Nanobody variants against a PEP-CTERM sorting domain-containing protein

Target, a PEP-CTERM sorting domain-containing protein from Gammaproteobacteria: MKHFTYALALAGLLGLNAGAQAAIVSVDVDRFEEGFQNIQDTTLDSAPVTDTVSLTPANGVATSRTVAINVLSYSAGATNQLTVTADPTVSLLDVINEVGEDSEVRVSWVIPASLIPNDAFNTFFRIAVLQSDGNDLSVEFLLNGTALGNFAVPGNTFNQDLLFTASAAQINAGGTLEMIINGQAGWDADFDDIGFAYETPTAAPEPVSLALFGAGLIGMRRLRRRAIPA

Starting nanobody, numbered sequentially along the chain: EVQLVESGGGVVQPGGSLRLSCAASGFTFSDYTMAWYRQAAGIERELIASILVNGGKNYVDSVKGRFTISRDNSENTMYLQMNSLRAEDTGLYYCARFDVGDRFTAYWGQGTLVTVSS

Predicted starting complex, target first:
């Protein structure tokens, strides 16, 4: 019996491939295509301003989004207003601090349990920073109160994905995903969709044709993101 | 063709240091977020650090404060400085180019082995 598997093993022995490819499955948590929110905090009273909206599966796997905002300090004599807008007409989350204003923005999502195969690996959350102003900021993710990471984002970041490792078990537990954003006084930023990604052992390394099939789906998401200036 | 070549792995005692390098070619390195992955024996690879094109960084908690990711876009090279190494840091270290925005793929190097033992 001849086996075609020997031909593949021989190619690997010759070291002709410099790197491996793997198909990563991407899952939207929140596309910011539903649930208009526009909330403002103009007071230094330590009480956050909150707003919660329900989300449908058309917008991703999250069933709700809560925005909680709080002004932490501001310059004397300035107009002080933190505005957070989740705007489905442009599919983004927009954060605007007035000049000299320091603030904290918390966005939390309720996600269902059992979203991915139990044997999934290389699992992580991602959020796109479409643009930020010249002020540095930080983005922290928590899942059910457990920190997944804290990303230091330099000023003038454009079209970058922030990646936060989580296990398949953490994702499959479901519950509350929370993003905490803070920055230098006066920070502004726009965020695109949030999601997670994973691999499975049953997904064999695939030829370029499978990657092109998946790229068609990503291309639709990329076109939405392309609307943000480079 | 996309190529990622890791180097700098070796055997080191607990508390020691290593510096890993990833030489990239076959694509415009400065356009991509890059990452380091670690794979210990008997478990799947895990993302441990990532770096934006403009130098923004993120780490998993188990390496934060001990590992530093960096990049040199003019040399098409990413680095991982590993300090205060522990036995649990033993594993195969891969650099990766992650294609989240364009396609559902990741490109990996061959890996470089780090062994932390007394």
């Amino acid at each position: 019996m001849k086996h075609f598997t020997y031909a593949l093993a021989l190619a690997g022995l010759l070291g002709l491939n410099a790197g491996a490819q793997a198909a990563i499955v991407s899952v939207d948590v929140d596309r910011f295509e539903e649930g208009f929110q526009n909330i403002q905090d103009t007071t230094l009273d330590s009480a956050p301003v909150t707003d919660t909206v329900s989300l449908t599966p058309a917008n991703g796997v999250a069933t709700s989004r809560t925005v909680a905002i709080n002004v932490l300090s501001y310059s004397a004599g300035a107009t002080n207003q933190l505005t957070v807008t989740a705007d489905p007409t442009v599919s983004l989350l927009d954060v605007i601090n007035e000049v000299g204003e320091d603030s904290e923005v918390r966005v939390s999502w309720v996600i269902p349990a059992s979203l991915i195969p139990n044997d999934a690996f290389n699992t992580f959350f991602r959020i796109a920073v479409l643009q930020s102003d010249g002020n540095d900021l930080s983005v922290e993710f928590l899942l059910n109160g457990t920190a997944l990471g804290n990303f230091a984002v330099p000023g003038n970041t454009f079209n970058q994905d922030l990646l936060f490792t989580a296990s398949a078990a953490q994702i499959n537990a479901g519950g509350t995903l929370e993003m905490i954003i803070n920055g230098q006084a006066g920070w502004d930023a726009d965020f695109d969709d949030i999601g997670f990604a994973y691999e499975t052992p049953t997904a064999a390394p695939e030829p370029v044709s499978l990657a092109l099939f998946g790229a068609g789906l990503i291309g639709m998401r990329r076109l939405r993101r392309r609307a943000i200036p480079a | 063709e996309v190529q990622l070549v890791e180097s700098g792995g070796g055997v080191v005692q607990p508390g020691g240091s290593l510096r890993l390098s990833c030489a990239a070619s076959g694509f415009t390195f400065s356009d991509y977020t890059m990452a380091w992955y670690r794979q210990a024996a008997g478990i799947e690879r895990e993302l441990i650090a990532s770096i934006l094109v403009n130098g923004g960084k993120n780490y998993v908690d188990s390496v934060k404060g001990r590992f530093t990711i960096s990049r040199d876009n003019s040399e098409n090279t990413m680095y991982l400085q590993m300090n205060s190494l522990r036995a649990e840091d033993t594993g195969l270290y891969y650099c990766a180019r992650f294609d989240v925005g364009d396609r559902f793929t990741a490109y990996w190097g061959q890996g470089t082995l780090v062994t932390v033992s007394s």

Every structure and every effect on binding below was predicted by computation, and none was measured.

Round 1. The replacement V53Q was made in CDR2, where the valine had rested against target Q160 and hydrogen-bonded to it through the backbone. Scoring against the target placed V53Q above the starting design in predicted binding, and it became the running best. Q53 kept both contacts. As the pose shifted, binder N54 gained a hydrogen bond to the backbone of target N156, while binder W108 lost its backbone bond to target A20. Glutamine may have suited these polar surroundings better than valine, although its own contacts did not explain the gain.

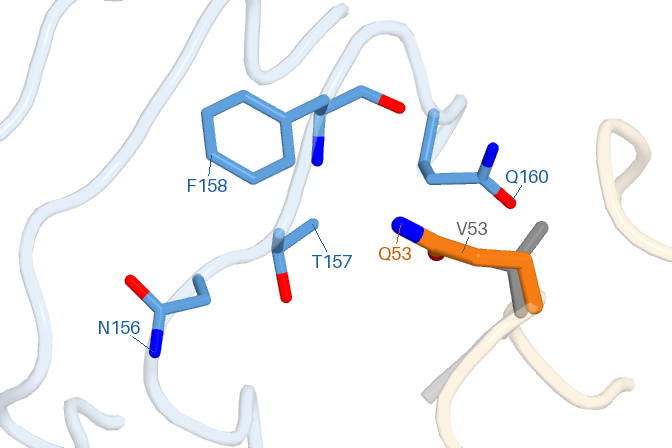
V53Q, with the old side chain in gray, the new one in orange, and target N156, T157, F158 and Q160 in blue. Here and below, any dashes link polar atoms that lie close in one sampled model; only those that persist from model to model count as bonds in the text.

Round 2. G56V added a branched side chain to CDR2, at a glycine that had only grazed target F151, A152 and P154. The replacement was expected to weaken the complex severely and was dropped. The variant could not be placed reliably on the target, so no new contacts could be assigned. Possibly the loop passed too close to the target to admit a side chain, or needed a backbone conformation that only glycine adopts easily.

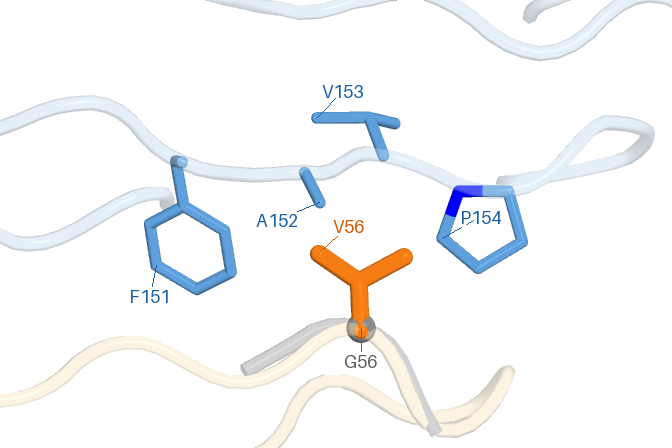
G56V overlaid on the earlier pose, beside target F151, A152, V153 and P154.

Round 3. G56F put an aromatic ring on the same glycine, next to target F151, A152 and P154. For this variant, predicted affinity was far lower than for the running best, and G56 stayed. No dependable binding pose emerged. A phenylalanine could in principle have stacked with target F151, but the result suggested that the site or the loop could not accommodate it.

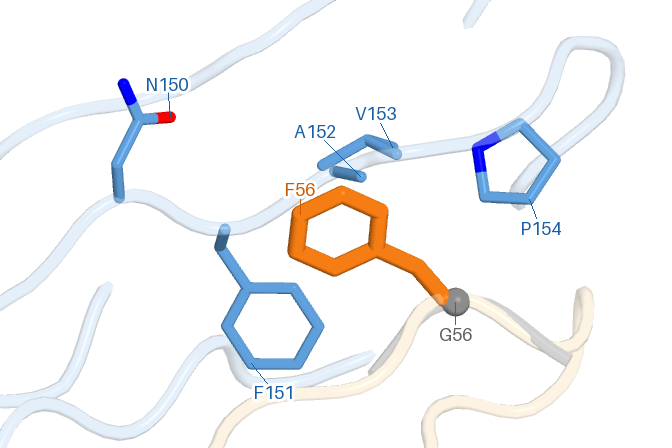
G56F overlaid on the earlier pose, along target N150 to P154.

Round 4. Q53P replaced the CDR2 glutamine that lay against target Q160 and bonded to it through the backbone. Scoring put the predicted binding of Q53P far below the running best, which kept Q53. The modelled complex was too uncertain to give contacts. Proline lacks a backbone amide hydrogen and restricts the chain, so it may have disrupted the bond to target Q160 that both valine and glutamine had supported.

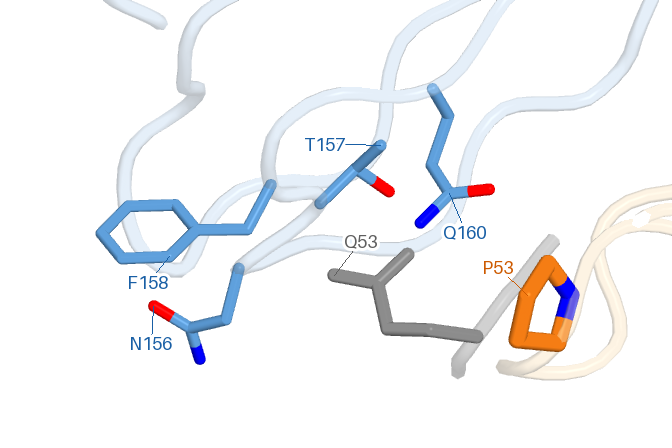
Q53P with target N156, T157, F158 and Q160.

Round 5. G56L introduced leucine where the CDR2 glycine lightly touched target F151, A152 and P154. It was expected to make the complex much weaker and was not kept. The binder found no well-defined position on the target. Leucine branches farther from the backbone than valine and is more flexible than phenylalanine, so the problem appeared to be the loss of glycine more than any one side-chain shape.

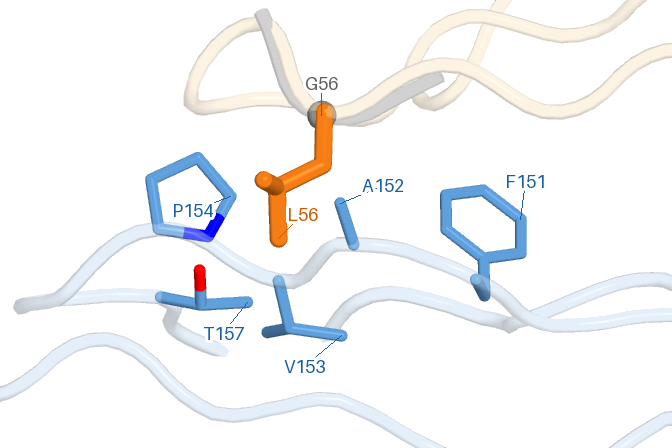
G56L overlaid on the earlier pose, near target F151 to P154 and T157.

Round 6. L52I changed the branching of a CDR2 residue that packed against target F151, Q160 and L162. The variant's predicted affinity was higher than that of the running best, and I52 was carried forward with Q53. The isoleucine retained all three partners and also reached target V153. The pose moved, bringing binder T33 and S50 against target L163. Isoleucine probably fitted this largely hydrophobic patch more closely at the same size.

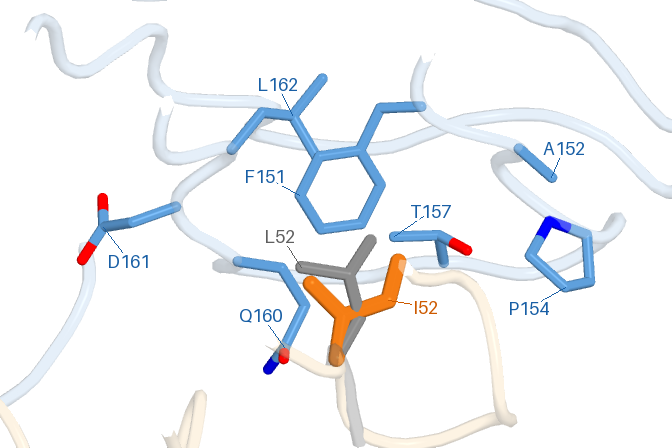
L52I among target F151, P154, Q160 and L162.

Round 7. V100F enlarged a CDR3 residue that had made only marginal contact with target R126, D161 and R225. Scoring ranked V100F above the running best for predicted binding, and it was retained. F100 packed against target F124, R126, D161 and L163. In the shifted pose, binder F98 and A106 gained packing on target I24, and binder F104 formed a backbone bond to it. Binder S50 left target L163, and binder F104 left target F124. The ring likely filled space that valine could not, meeting both hydrophobic residues and the carbon portions of charged side chains.

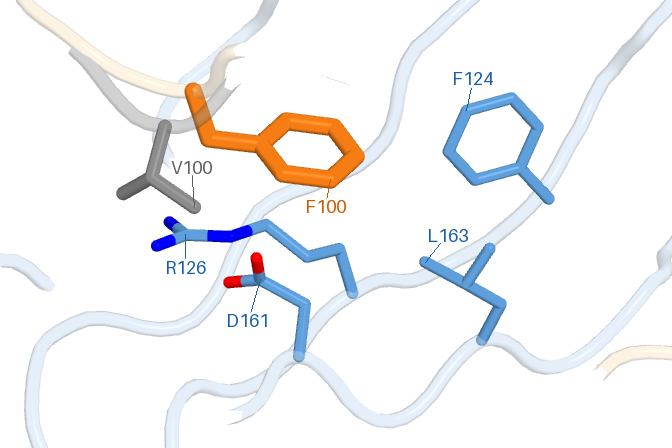
V100F with target F124, R126, D161 and L163.

Round 8. F104I removed a CDR3 ring that had touched target I24, S26, R126 and A197, at a position also joined to I24 by a backbone hydrogen bond. The replacement was expected to strengthen the complex, and it entered the running best. I104 packed only against target I24 and S26, without that bond. Binder L47 gained a backbone bond to target T165, while binder A106 and W108 lost theirs to target A22 and A20. These contacts did not account for the improvement, though a smaller side chain may have eased crowding near binder F100.

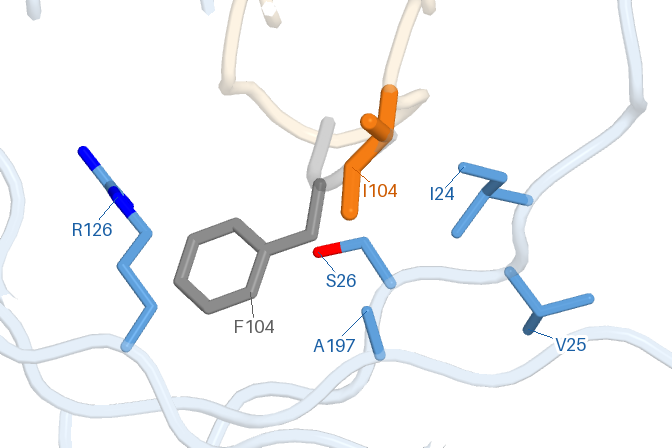
F104I with target I24, V25, S26, R126 and A197.

Round 9. R103N removed a positive charge from CDR3, at a residue with no persistent target contact. The variant's predicted affinity was similar to that of the running best, so R103 remained. N103 had no lasting partner either, suggesting that this side chain contributed little to the interface.

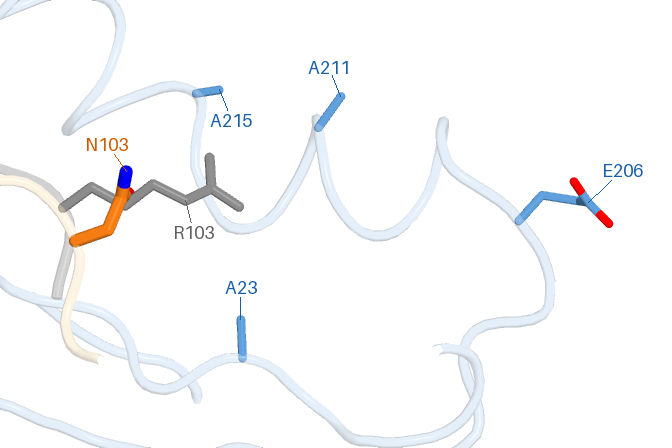
R103N with target A23, E206, A211 and A215.

Round 10. D102I exchanged a CDR3 aspartate, which just brushed target S26, for a hydrophobic residue. Scoring left D102I about level with the running best in predicted binding, and it was not adopted. I102 packed against target I218 and R222 in a shifted pose. Binder F100 gained target A128 and V129 but lost F124, and binder F98 lost target I24. Binder T33 traded packing on target L163 for a backbone bond to Q160. The gains and losses may have roughly cancelled.

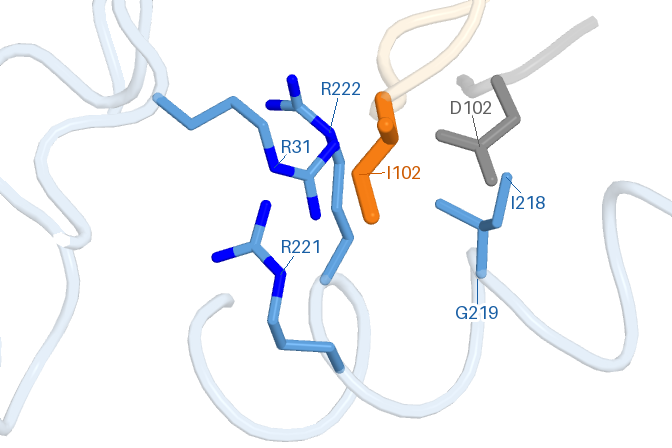
D102I with target R31, I218, G219, R221 and R222.

Round 11. T33N altered a CDR1 threonine that hydrogen-bonded to target Q160 and the backbone of D161, and packed against target D161 and L163. It was expected to weaken the complex, so T33 was kept. Of those contacts, N33 held only the bond to the D161 backbone. The pose moved and new hydrogen bonds formed, including one from binder K57 to target A152. However, binder D31 and Q53 lost bonds to target Q160 and F158, respectively, and binder F100 came off target F124. Threonine's hydroxyl and methyl groups probably served this mixed polar and hydrophobic site better than an amide.

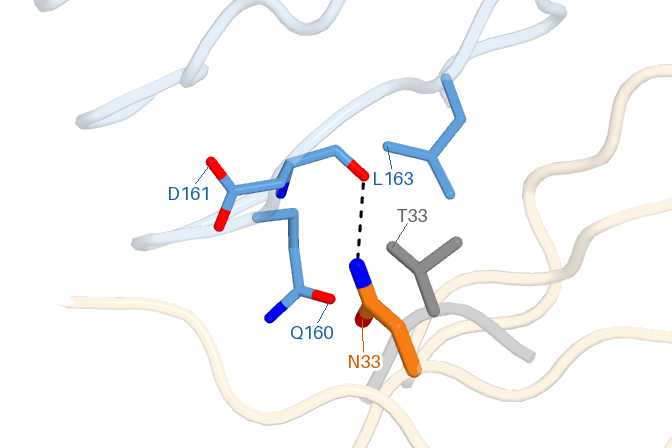
T33N with target Q160, D161 and L163.

Round 12. Y107L replaced a CDR3 tyrosine that had only a glancing contact with target Q21. The variant's predicted affinity was far lower than that of the running best, and it was set aside. L107 made no consistent contact with the target. So small a change in contacts did not explain the drop; the tyrosine may have helped hold CDR3 in shape.

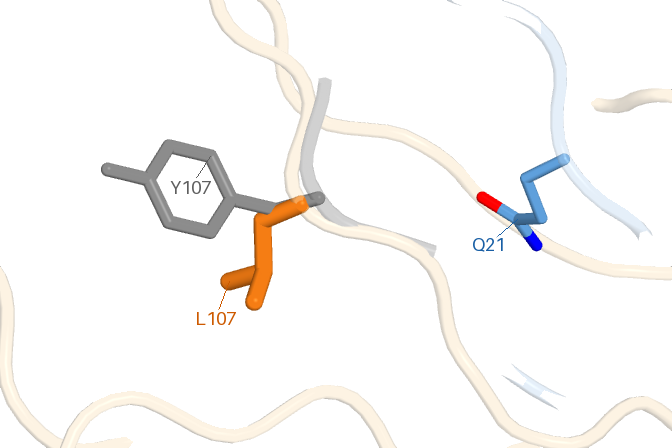
Y107L beside target Q21.

Round 13. T105Q lengthened a polar CDR3 residue that also skimmed target Q21. Scoring placed its predicted binding roughly level with the running best, which retained T105. Q105 found no stable partner on the target, and the position seemed peripheral enough to accept either side chain.

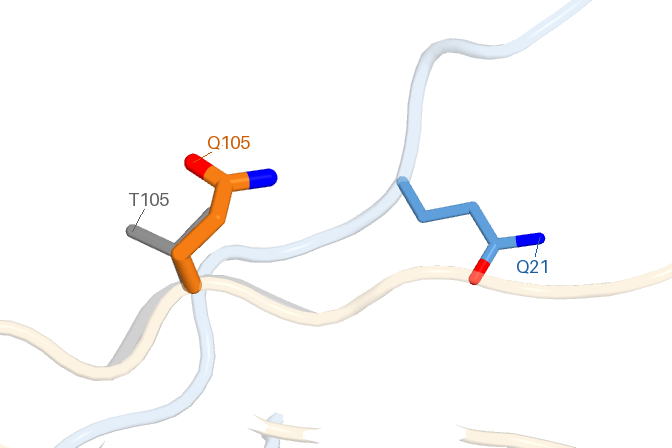
T105Q beside target Q21.

Round 14. G56S placed a small polar side chain on the CDR2 glycine bordering target F151, A152 and P154. It was expected to weaken the complex greatly and was not carried forward. S56 hydrogen-bonded to the backbone of target A152, and the pose shifted. Binder E44 reached target P201, and binder I104 and A106 gained backbone bonds to target I24 and A22. Meanwhile, binder L47 lost target L163 and T165, and binder D31 lost target Q160. As with the larger residues, tight space or a need for glycine's backbone freedom was the likely cause.

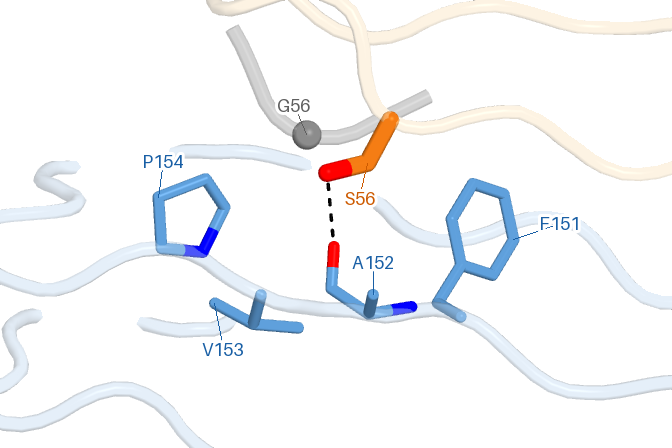
G56S with target F151, A152, V153 and P154.

The best design overall combined L52I, V53Q, V100F and F104I. It ranked far above the start in predicted binding, and its interface was modelled with confidence.

Final nanobody: EVQLVESGGGVVQPGGSLRLSCAASGFTFSDYTMAWYRQAAGIERELIASIIQNGGKNYVDSVKGRFTISRDNSENTMYLQMNSLRAEDTGLYYCARFDFGDRITAYWGQGTLVTVSS

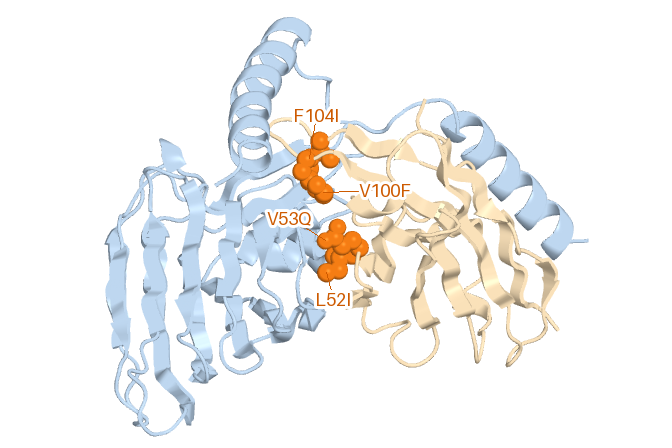
The whole final complex, with the target in pale blue, the binder in pale orange, and the side chains that differ from the start as orange spheres.

The predictions favored a binder that covered two largely hydrophobic areas of the target's strands. In one, binder L47, F98 and an aromatic residue at 100 converged on target F124 and L163, with isoleucine preferred to phenylalanine at 104, beside target I24 and S26. In the other, isoleucine at binder position 52 lay against target F151 and L162.

Polar contacts surrounded this packing. Threonine at binder position 33 and glutamine at 53 engaged target Q160, while binder N54 and N58 bonded to target T157 and the L163 backbone. In the framework, binder Y37 met target N122 and binder R45 formed a salt bridge with target E199. Binder Y37, R45, L47, N54, N58 and F98 were never varied, so their roles rested on modelled contacts alone.

The predictions strongly disfavored every side chain tried in place of binder G56, as well as proline at 53 and leucine at 107, and also went against asparagine at 33. The replacements at 102, 103 and 105 made little difference. Light contact with the target was therefore no assurance that a binder position could be changed freely.